Interviewer: The starting design is an antibody Fv against the UPF0367 protein SynRCC307_0258 from Synechococcales.

Target sequence, possibly one domain of the protein: MFVVELSLKLSPMPISVQRKSLEAAQGLYGEIRQAMESGHPQLMDLRCEKSEEKQICLRSSEIVSVQLYEKSAMGAGSKRPGFSTGG

Starting heavy and light chains: VH: QVQLVQSGAEVKKPGSSVKVSCKASGYTFTDGAINWVRQAPGQGLEYLGIIFILDLITNYNEKFKGRVTITADKSTSTAYMELSSLRSEDTAVYYCARDLYDDDDDNNAMDVWGQGTMVTVSS VL: DVVMTQSPLSLPVTLGQPASISCRSSQSLQYNNNITYLYWFQQRPGQSPRRLIYQASNRDSGVPDRFSGSGSGTDFTLKISRVEAEDVGVYYCMQSIQLPKTFGQGTKLEIK

Computed backbone of the complex, before any changes:
Amino acid sequence: MFVVELSLKLSPMPISVQRKSLEAAQGLYGEIRQAMESGHPQLMDLRCEKSEEKQICLRSSEIVSVQLYEKSAMGAGSKRPGFSTGG
Amino acid sequence: QVQLVQSGAEVKKPGSSVKVSCKASGYTFTDGAINWVRQAPGQGLEYLGIIFILDLITNYNEKFKGRVTITADKSTSTAYMELSSLRSEDTAVYYCARDLYDDDDDNNAMDVWGQGTMVTVSS
Amino acid sequence: DVVMTQSPLSLPVTLGQPASISCRSSQSLQYNNNITYLYWFQQRPGQSPRRLIYQASNRDSGVPDRFSGSGSGTDFTLKISRVEAEDVGVYYCMQSIQLPKTFGQGTKLEIK
Repeated sequence: MFVVELSLKLSPMPISVQRKSLEAAQGLYGEIRQAMESGHPQLMDLRCEKSEEKQICLRSSEIVSVQLYEKSAMGAGSKRPGFSTGG
Repeated sequence: QVQLVQSGAEVKKPGSSVKVSCKASGYTFTDGAINWVRQAPGQGLEYLGIIFILDLITNYNEKFKGRVTITADKSTSTAYMELSSLRSEDTAVYYCARDLYDDDDDNNAMDVWGQGTMVTVSS
Repeated sequence: DVVMTQSPLSLPVTLGQPASISCRSSQSLQYNNNITYLYWFQQRPGQSPRRLIYQASNRDSGVPDRFSGSGSGTDFTLKISRVEAEDVGVYYCMQSIQLPKTFGQGTKLEIK
């Protein structure tokens, strides 16, 4: 599993979605980077391959950084003690 | 049982556009992506681009930027490739090929191909 | 873009003899997850391409065991241990470690 993680202005909580393949994660990373650079689209809707019910809408102008990484061998980041890098 | 079925052959004049369809069946369409690849007569394979079906995100080969548009309709499980401003050099067989993202490894690149669509550009 | 270079581009082979096709990439195809994003395809005359090998060395279901893939990093090989008449066609390597995906030029295998 691959994680695409975003940090937002004035928000301590990062937002993340997951992709099952490196290529799909790269596609999403590239689209987000392009939106940060151009300011378009102004609103972005993000979906997660692992959690189909997860829906995120955010303003492209509010994105500070985007990060792509492979999820650890320990599995879901939401179960990590005390710290989370994307979910 | 997994199939990609493409639309039929087309003959086009220079300067026009062509839109090729690729209908997927036998799997969950949103669990993957559709690539487009072409092959001019007697030549090798040339990559055009990809659509990731979940978010309808696209990535294009820079060589075709501005002329190629890839789309999909989730309700009909169909991907489309449109090539505009056609030239005689665009005469080729156009293929769709799927990527599938249904397990823990990334082993699904182009595992199923459509039958190909011949596009002929002539005066 | 990742450049994929195949050799030879033309490969005449006697029936029953081995064949070997080389593919070299302009950068490593191995990611930090130990996955190698290299694939081999066969295109028989008049047909769509068919995937033979995924992740450098794994045969797809239904691919005869006379086909094998090997290599790592930037240097890869497809081998056919004993060429049969049905093996005539063009063979392509492809990388998917980064977008856009890219193919080698193809190797045309012929029976001499």

How does the antibody sit?

Designer: Every structure and outcome here comes from computation, not measurement. Numbering is sequential along each chain, and antibody residues are marked heavy or light. Heavy F52 and I57 lie along a target helix, while heavy L54 rests on a target loop and heavy D55 forms a salt bridge with target R19. Heavy Y101 covers the start of the helix. Light Y31 and Y37 meet target L22, and light K101 pairs with target E23.

Interviewer: Heavy D103, in CDR-H3, only grazes target K20. Can I order D103G without worrying about losing binding?

Designer: Yes, predicted binding holds steady. Glycine also just brushes K20, so the acid apparently contributes little at this stage. With no gain, the starting sequence remains our working design.

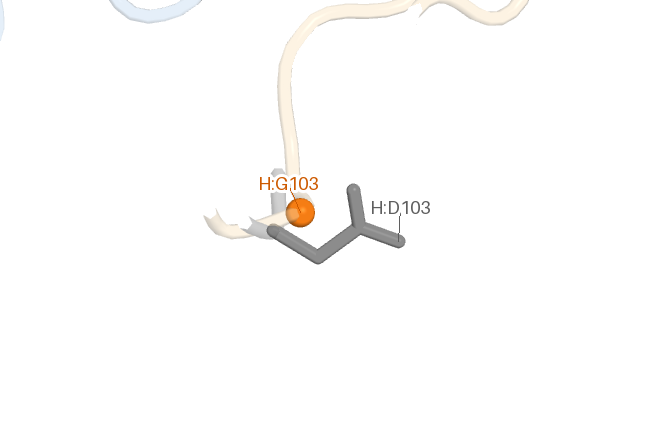
Heavy D103G, with no target residue near enough to draw; close-ups show old side chains in gray, new ones in orange and target residues in blue. Dashes in these pictures mark polar contacts in a single prediction; some don't hold up in repeat predictions, and the text doesn't count them.

Interviewer: Light Y37, in CDR-L1, rests against target L22. Is Y37Q an improvement?

Designer: No, it's predicted to be a large step backward, with no reliable placement of the antibody. A flexible, polar glutamine probably cannot replace the broad ring covering that leucine.

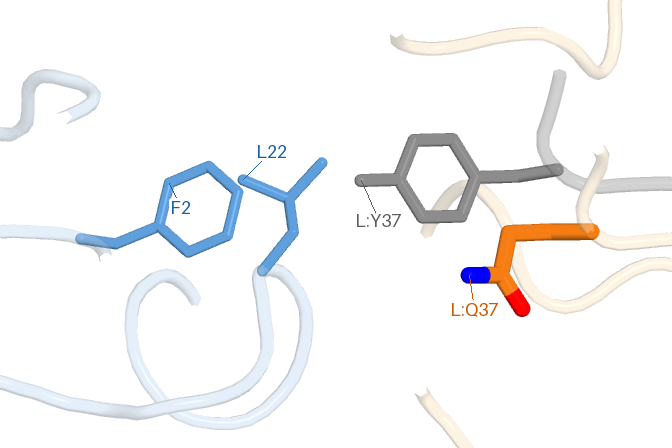
Light Y37Q with target F2 and L22.

Interviewer: Light S96, in CDR-L3, just reaches target E23. Is it correct to say that S96D outperforms the working design?

Designer: Incorrect; it's expected to underperform badly, and its bound arrangement is uncertain. Aspartate adds bulk and a negative charge beside a glutamate, and either could be the trouble.

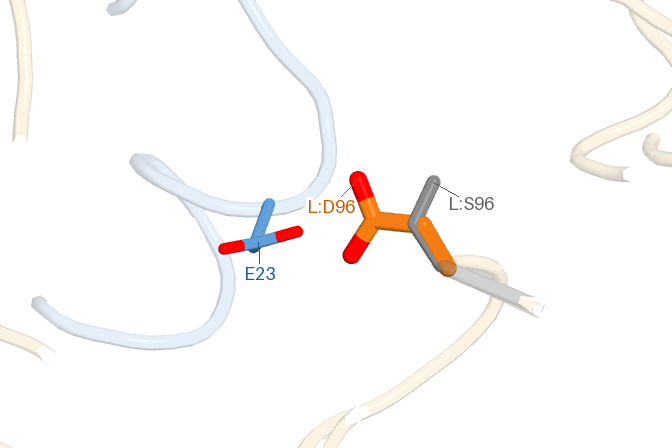
Light S96D laid onto the earlier design's pose, with target E23.

Interviewer: Heavy F52, in CDR-H2, lies on target E23, A24 and G27. Can I safely order heavy F52Y together with light S96E, at that serine near E23?

Designer: No, predicted binding drops sharply, and no dependable complex emerges. The tyrosine hydroxyl might crowd the helix, or the glutamate might crowd or repel E23. This mutant cannot separate the two.

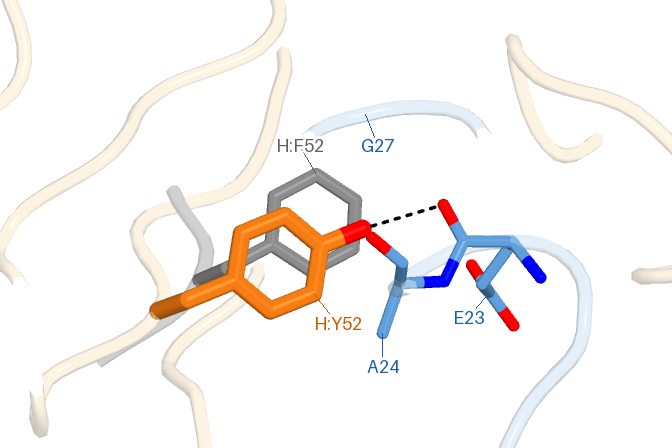
Heavy F52Y with target E23, A24 and G27.

Interviewer: Is heavy F52N alone, replacing that same ring on the helix, an improvement?

Designer: No, it's a major setback in the predictions, leaving no trustworthy pose. Target A24 and G27 offer a fairly flat surface that likely suits a phenyl ring much better than a small polar amide.

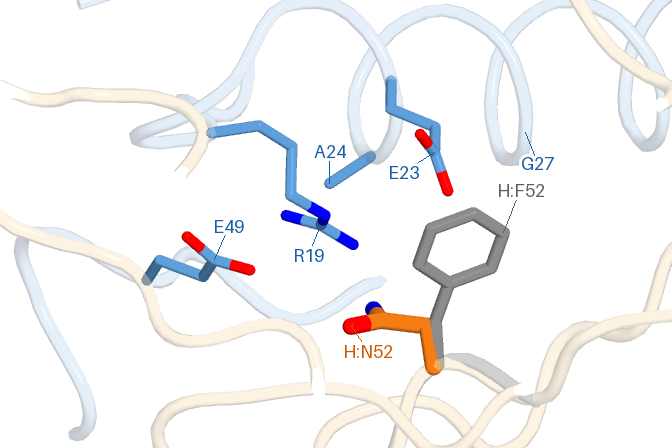
Heavy F52N laid onto the earlier design's pose, with target R19, E23, A24, G27 and E49.

Interviewer: In CDR-L3, light I97 makes a backbone hydrogen bond to target Q26, which light Q98 skims. Is it correct that I97V with Q98R outperforms the working design?

Designer: Correct; the pair is predicted to bind better, and both mutations carry forward. Valine keeps the backbone bond, and arginine still only skims Q26. The contacts don't explain the gain or show which mutation supplies it.

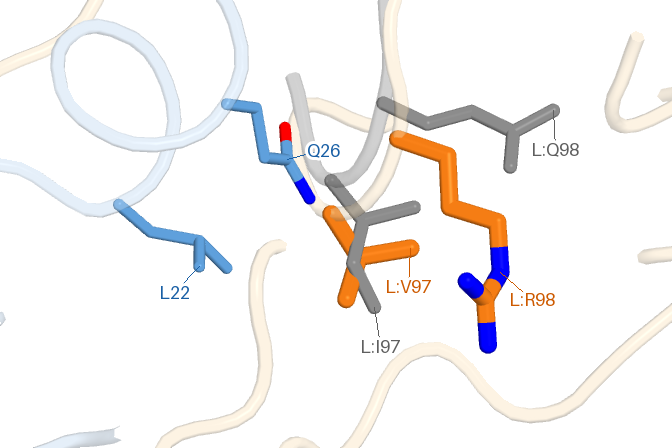
Light I97V and Q98R with target L22 and Q26.

Interviewer: Heavy D55, in CDR-H2, has its salt bridge to target R19, and light S96 sits at the edge of target E23. Can I order heavy D55S with light S96I without losing binding?

Designer: No, expect a severe loss. The complex is too uncertain to read contacts from. Serine cannot supply the charge for that bridge, and isoleucine may be too bulky. Limited room at light 96 would fit all three replacements, though only aspartate appears alone.

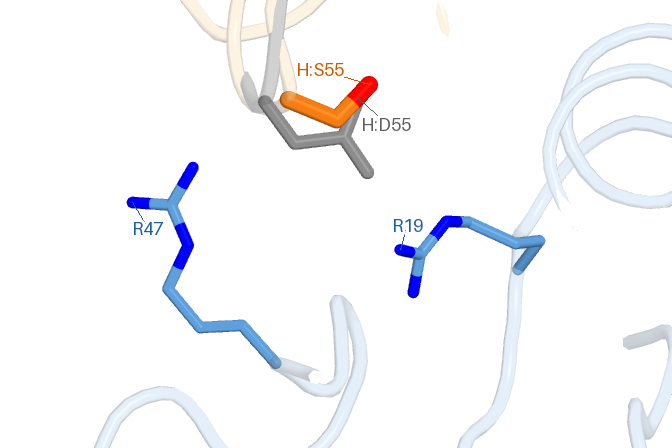
Heavy D55S laid onto the earlier design's pose, with target R19 and R47.

Interviewer: Light Q30, in CDR-L1, has no consistent target contact. Is Q30K an improvement?

Designer: No, it's computed to be on par, so glutamine stays. Lysine finds no lasting partner either, which probably leaves its charge with little to do.

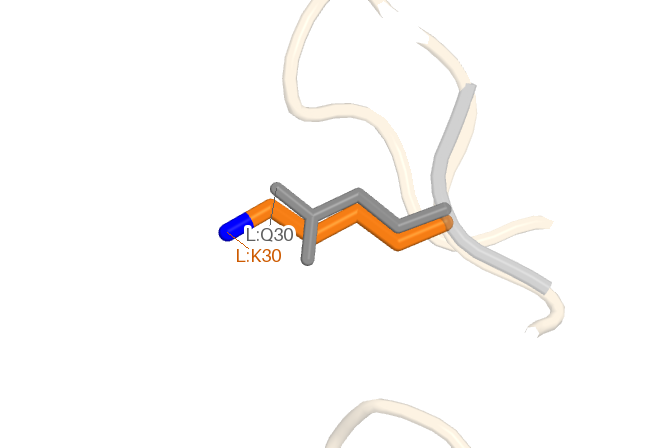
Light Q30K, with no target residue close enough to draw.

Interviewer: Heavy I57, in CDR-H2, nestles against target G27, L28 and E31. Would I be correct that I57S outperforms the working design?

Designer: Incorrect; modelled binding is far worse, with no convincing docked position. Serine likely removes too much of the nonpolar surface that fits against this stretch of helix.

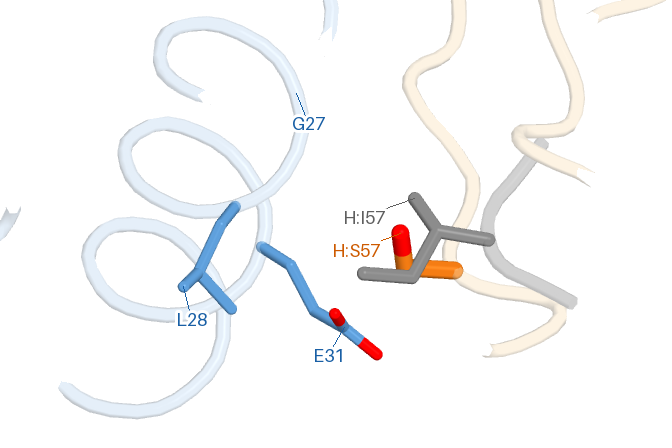
Heavy I57S with target G27, L28 and E31.

Interviewer: Heavy N108, in CDR-H3, makes no stable contact with the target. Can I order N108Q without worry?

Designer: Yes, binding is expected to stay level. The longer amide doesn't engage the target either, so extra reach seems to offer nothing. The working design keeps asparagine.

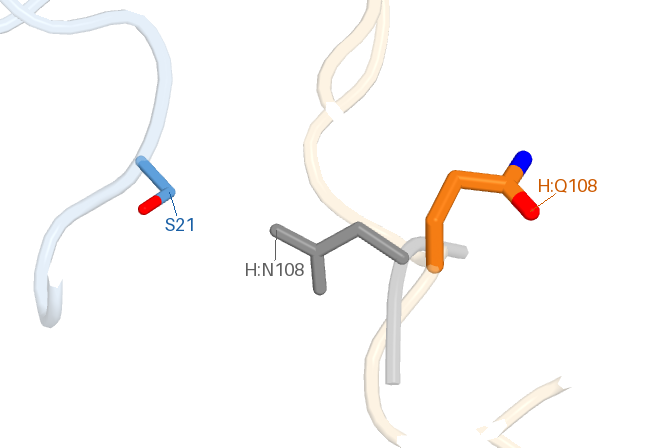
Heavy N108Q with target S21.

Interviewer: Heavy L54, in CDR-H2, leans on target R47 and E49. Is L54K an improvement?

Designer: No, it's a predicted step backward. Lysine only brushes target E49 and E52. Elsewhere, heavy Y101 gains packing and a hydrogen bond with target E23, while light L99 and K101 lose their packing against it. Despite the nearby acids, heavy 54 seems to need nonpolar contact more than positive charge.

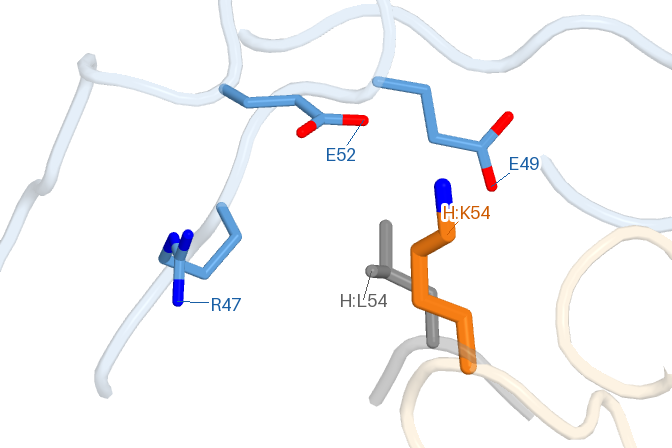
Heavy L54K with target R47, E49 and E52.

Interviewer: Back at heavy N108, which has no steady partner, is it correct that N108G outperforms the working design?

Designer: Correct; computed binding improves, and the mutation is kept. Glycine makes no steady contact itself, but heavy D106 now lies against target S21 and hydrogen bonds to the backbone of target L22. Glycine may let the loop bend in a way that neither asparagine nor glutamine favors.

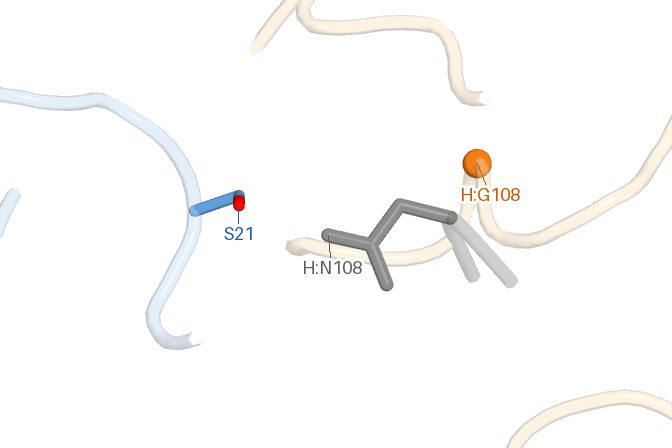
Heavy N108G with target S21.

Interviewer: Heavy F52 covers target E23, A24 and G27, and heavy D102, in CDR-H3, grazes target K20. Can I order F52L with D102K and keep binding?

Designer: No, predicted binding falls steeply, and the antibody has no clear placement. Leucine lacks the flat ring, and the new lysine could repel K20. Either or both may be responsible.

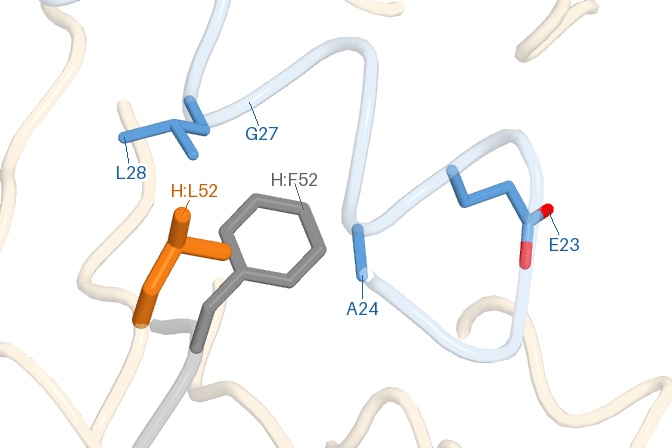
Heavy F52L with target E23, A24, G27 and L28.

Interviewer: Heavy L54 touches target R47 and E49, while light Y31, in CDR-L1, sits against target F2 and L22. Is heavy L54Q with light Y31L an improvement?

Designer: No, it's modelled as much worse, without a credible bound structure. One mutation makes a nonpolar contact polar, and the other takes an aromatic ring off a hydrophobic patch. Both are plausible costs, but their shares are unknown.

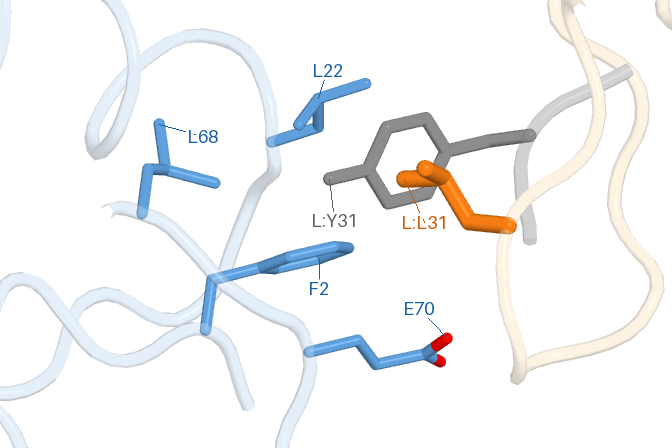
Light Y31L with target F2, L22, L68 and E70.

Interviewer: Heavy Y101, in CDR-H3, spreads over target K20, S21 and A24. Is it correct to say Y101D outperforms the working design?

Designer: Incorrect; it's predicted to underperform. Aspartate scarcely reaches K20 and S21 and loses A24, while contact with target G27 passes from heavy F52 to heavy I57. Any attraction to the lysine apparently fails to repay the lost ring surface.

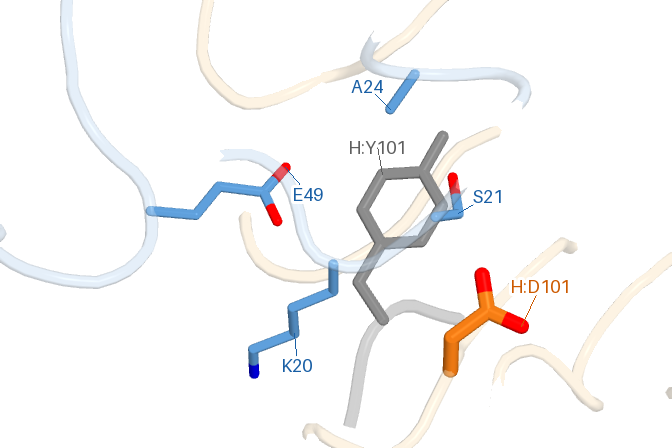
Heavy Y101D with target K20, S21, A24 and E49.

Interviewer: Light V97 holds the backbone hydrogen bond to target Q26. Can I order the reversal, V97I, without losing binding?

Designer: Yes, predicted binding is about the same, and valine stays in the working design. The bond persists, as makes sense for a backbone interaction. Since the two side chains look interchangeable here, light Q98R probably accounts for the earlier paired gain.

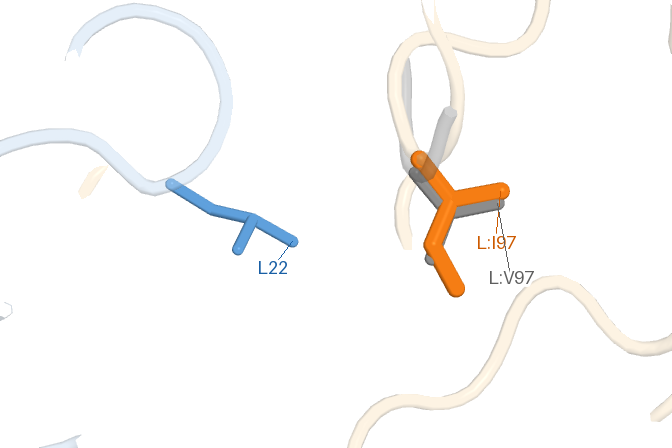
Light V97I with target L22.

Interviewer: Heavy L54 still rests on target R47 and E49. Is L54F an improvement?

Designer: Yes, it's a predicted improvement, and it joins the working design. Phenylalanine keeps both contacts and adds target R19 and C48. Heavy D31 gains a salt bridge with target K20, light N33 hydrogen bonds to target E70, and heavy I57 takes over target G27 from heavy F52. The broad ring probably covers the loop and the arginine side chains better than leucine or a polar replacement can, and it may shift the antibody enough to make those distant contacts.

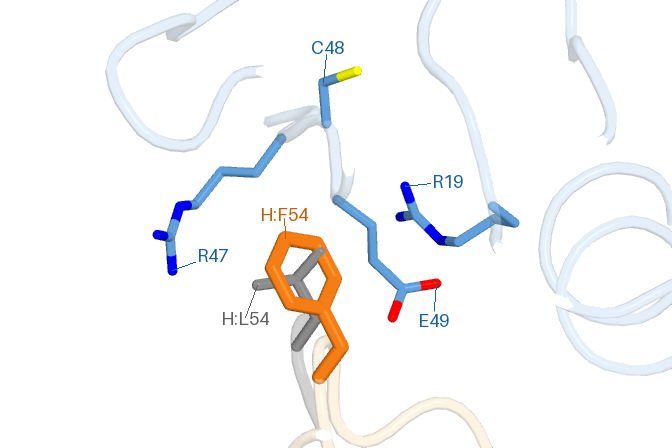
Heavy L54F with target R19, R47, C48 and E49.

Interviewer: Which design comes out best overall?

Designer: The one carrying heavy L54F and N108G with light I97V and Q98R. It's predicted to bind far better than the start, and its interface is modelled with confidence.

Final sequences: VH: QVQLVQSGAEVKKPGSSVKVSCKASGYTFTDGAINWVRQAPGQGLEYLGIIFIFDLITNYNEKFKGRVTITADKSTSTAYMELSSLRSEDTAVYYCARDLYDDDDDNGAMDVWGQGTMVTVSS VL: DVVMTQSPLSLPVTLGQPASISCRSSQSLQYNNNITYLYWFQQRPGQSPRRLIYQASNRDSGVPDRFSGSGSGTDFTLKISRVEAEDVGVYYCMQSVRLPKTFGQGTKLEIK

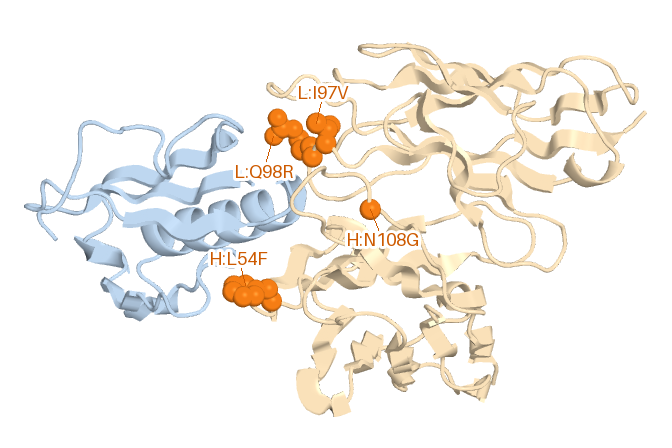
The whole final complex, with the target pale blue, the binder pale orange and side chains that differ from the start as orange spheres.

Interviewer: So what does this target want from a binder?

Designer: The predictions favor aromatic and nonpolar cover along its helix: heavy F52 on target E23 and A24, heavy I57 on target G27, L28 and E31, heavy Y101 around target S21, and light Y37 on target L22. Light Y31 shares that last patch, though its importance is less certain. At heavy 54, they favor a phenyl ring spanning target R19 and the R47 to E49 loop.

Polar contacts surround that packing in the model. Heavy D55 pairs with target R19, heavy D31 and D103 with target K20, and light K101 with target E23, although no single mutation shows any of these bridges to be essential. Light 97 bonds to target Q26 through the backbone and accepts valine or isoleucine. Glycine is favored at heavy 108, apparently helping heavy D106 reach the target, and arginine is probably favored at light 98.

The predictions argue against enlarging light S96, including placing an acid there beside target E23. They also argue against trading the packing residues for polar or charged ones, even where an opposite charge lies nearby on the target.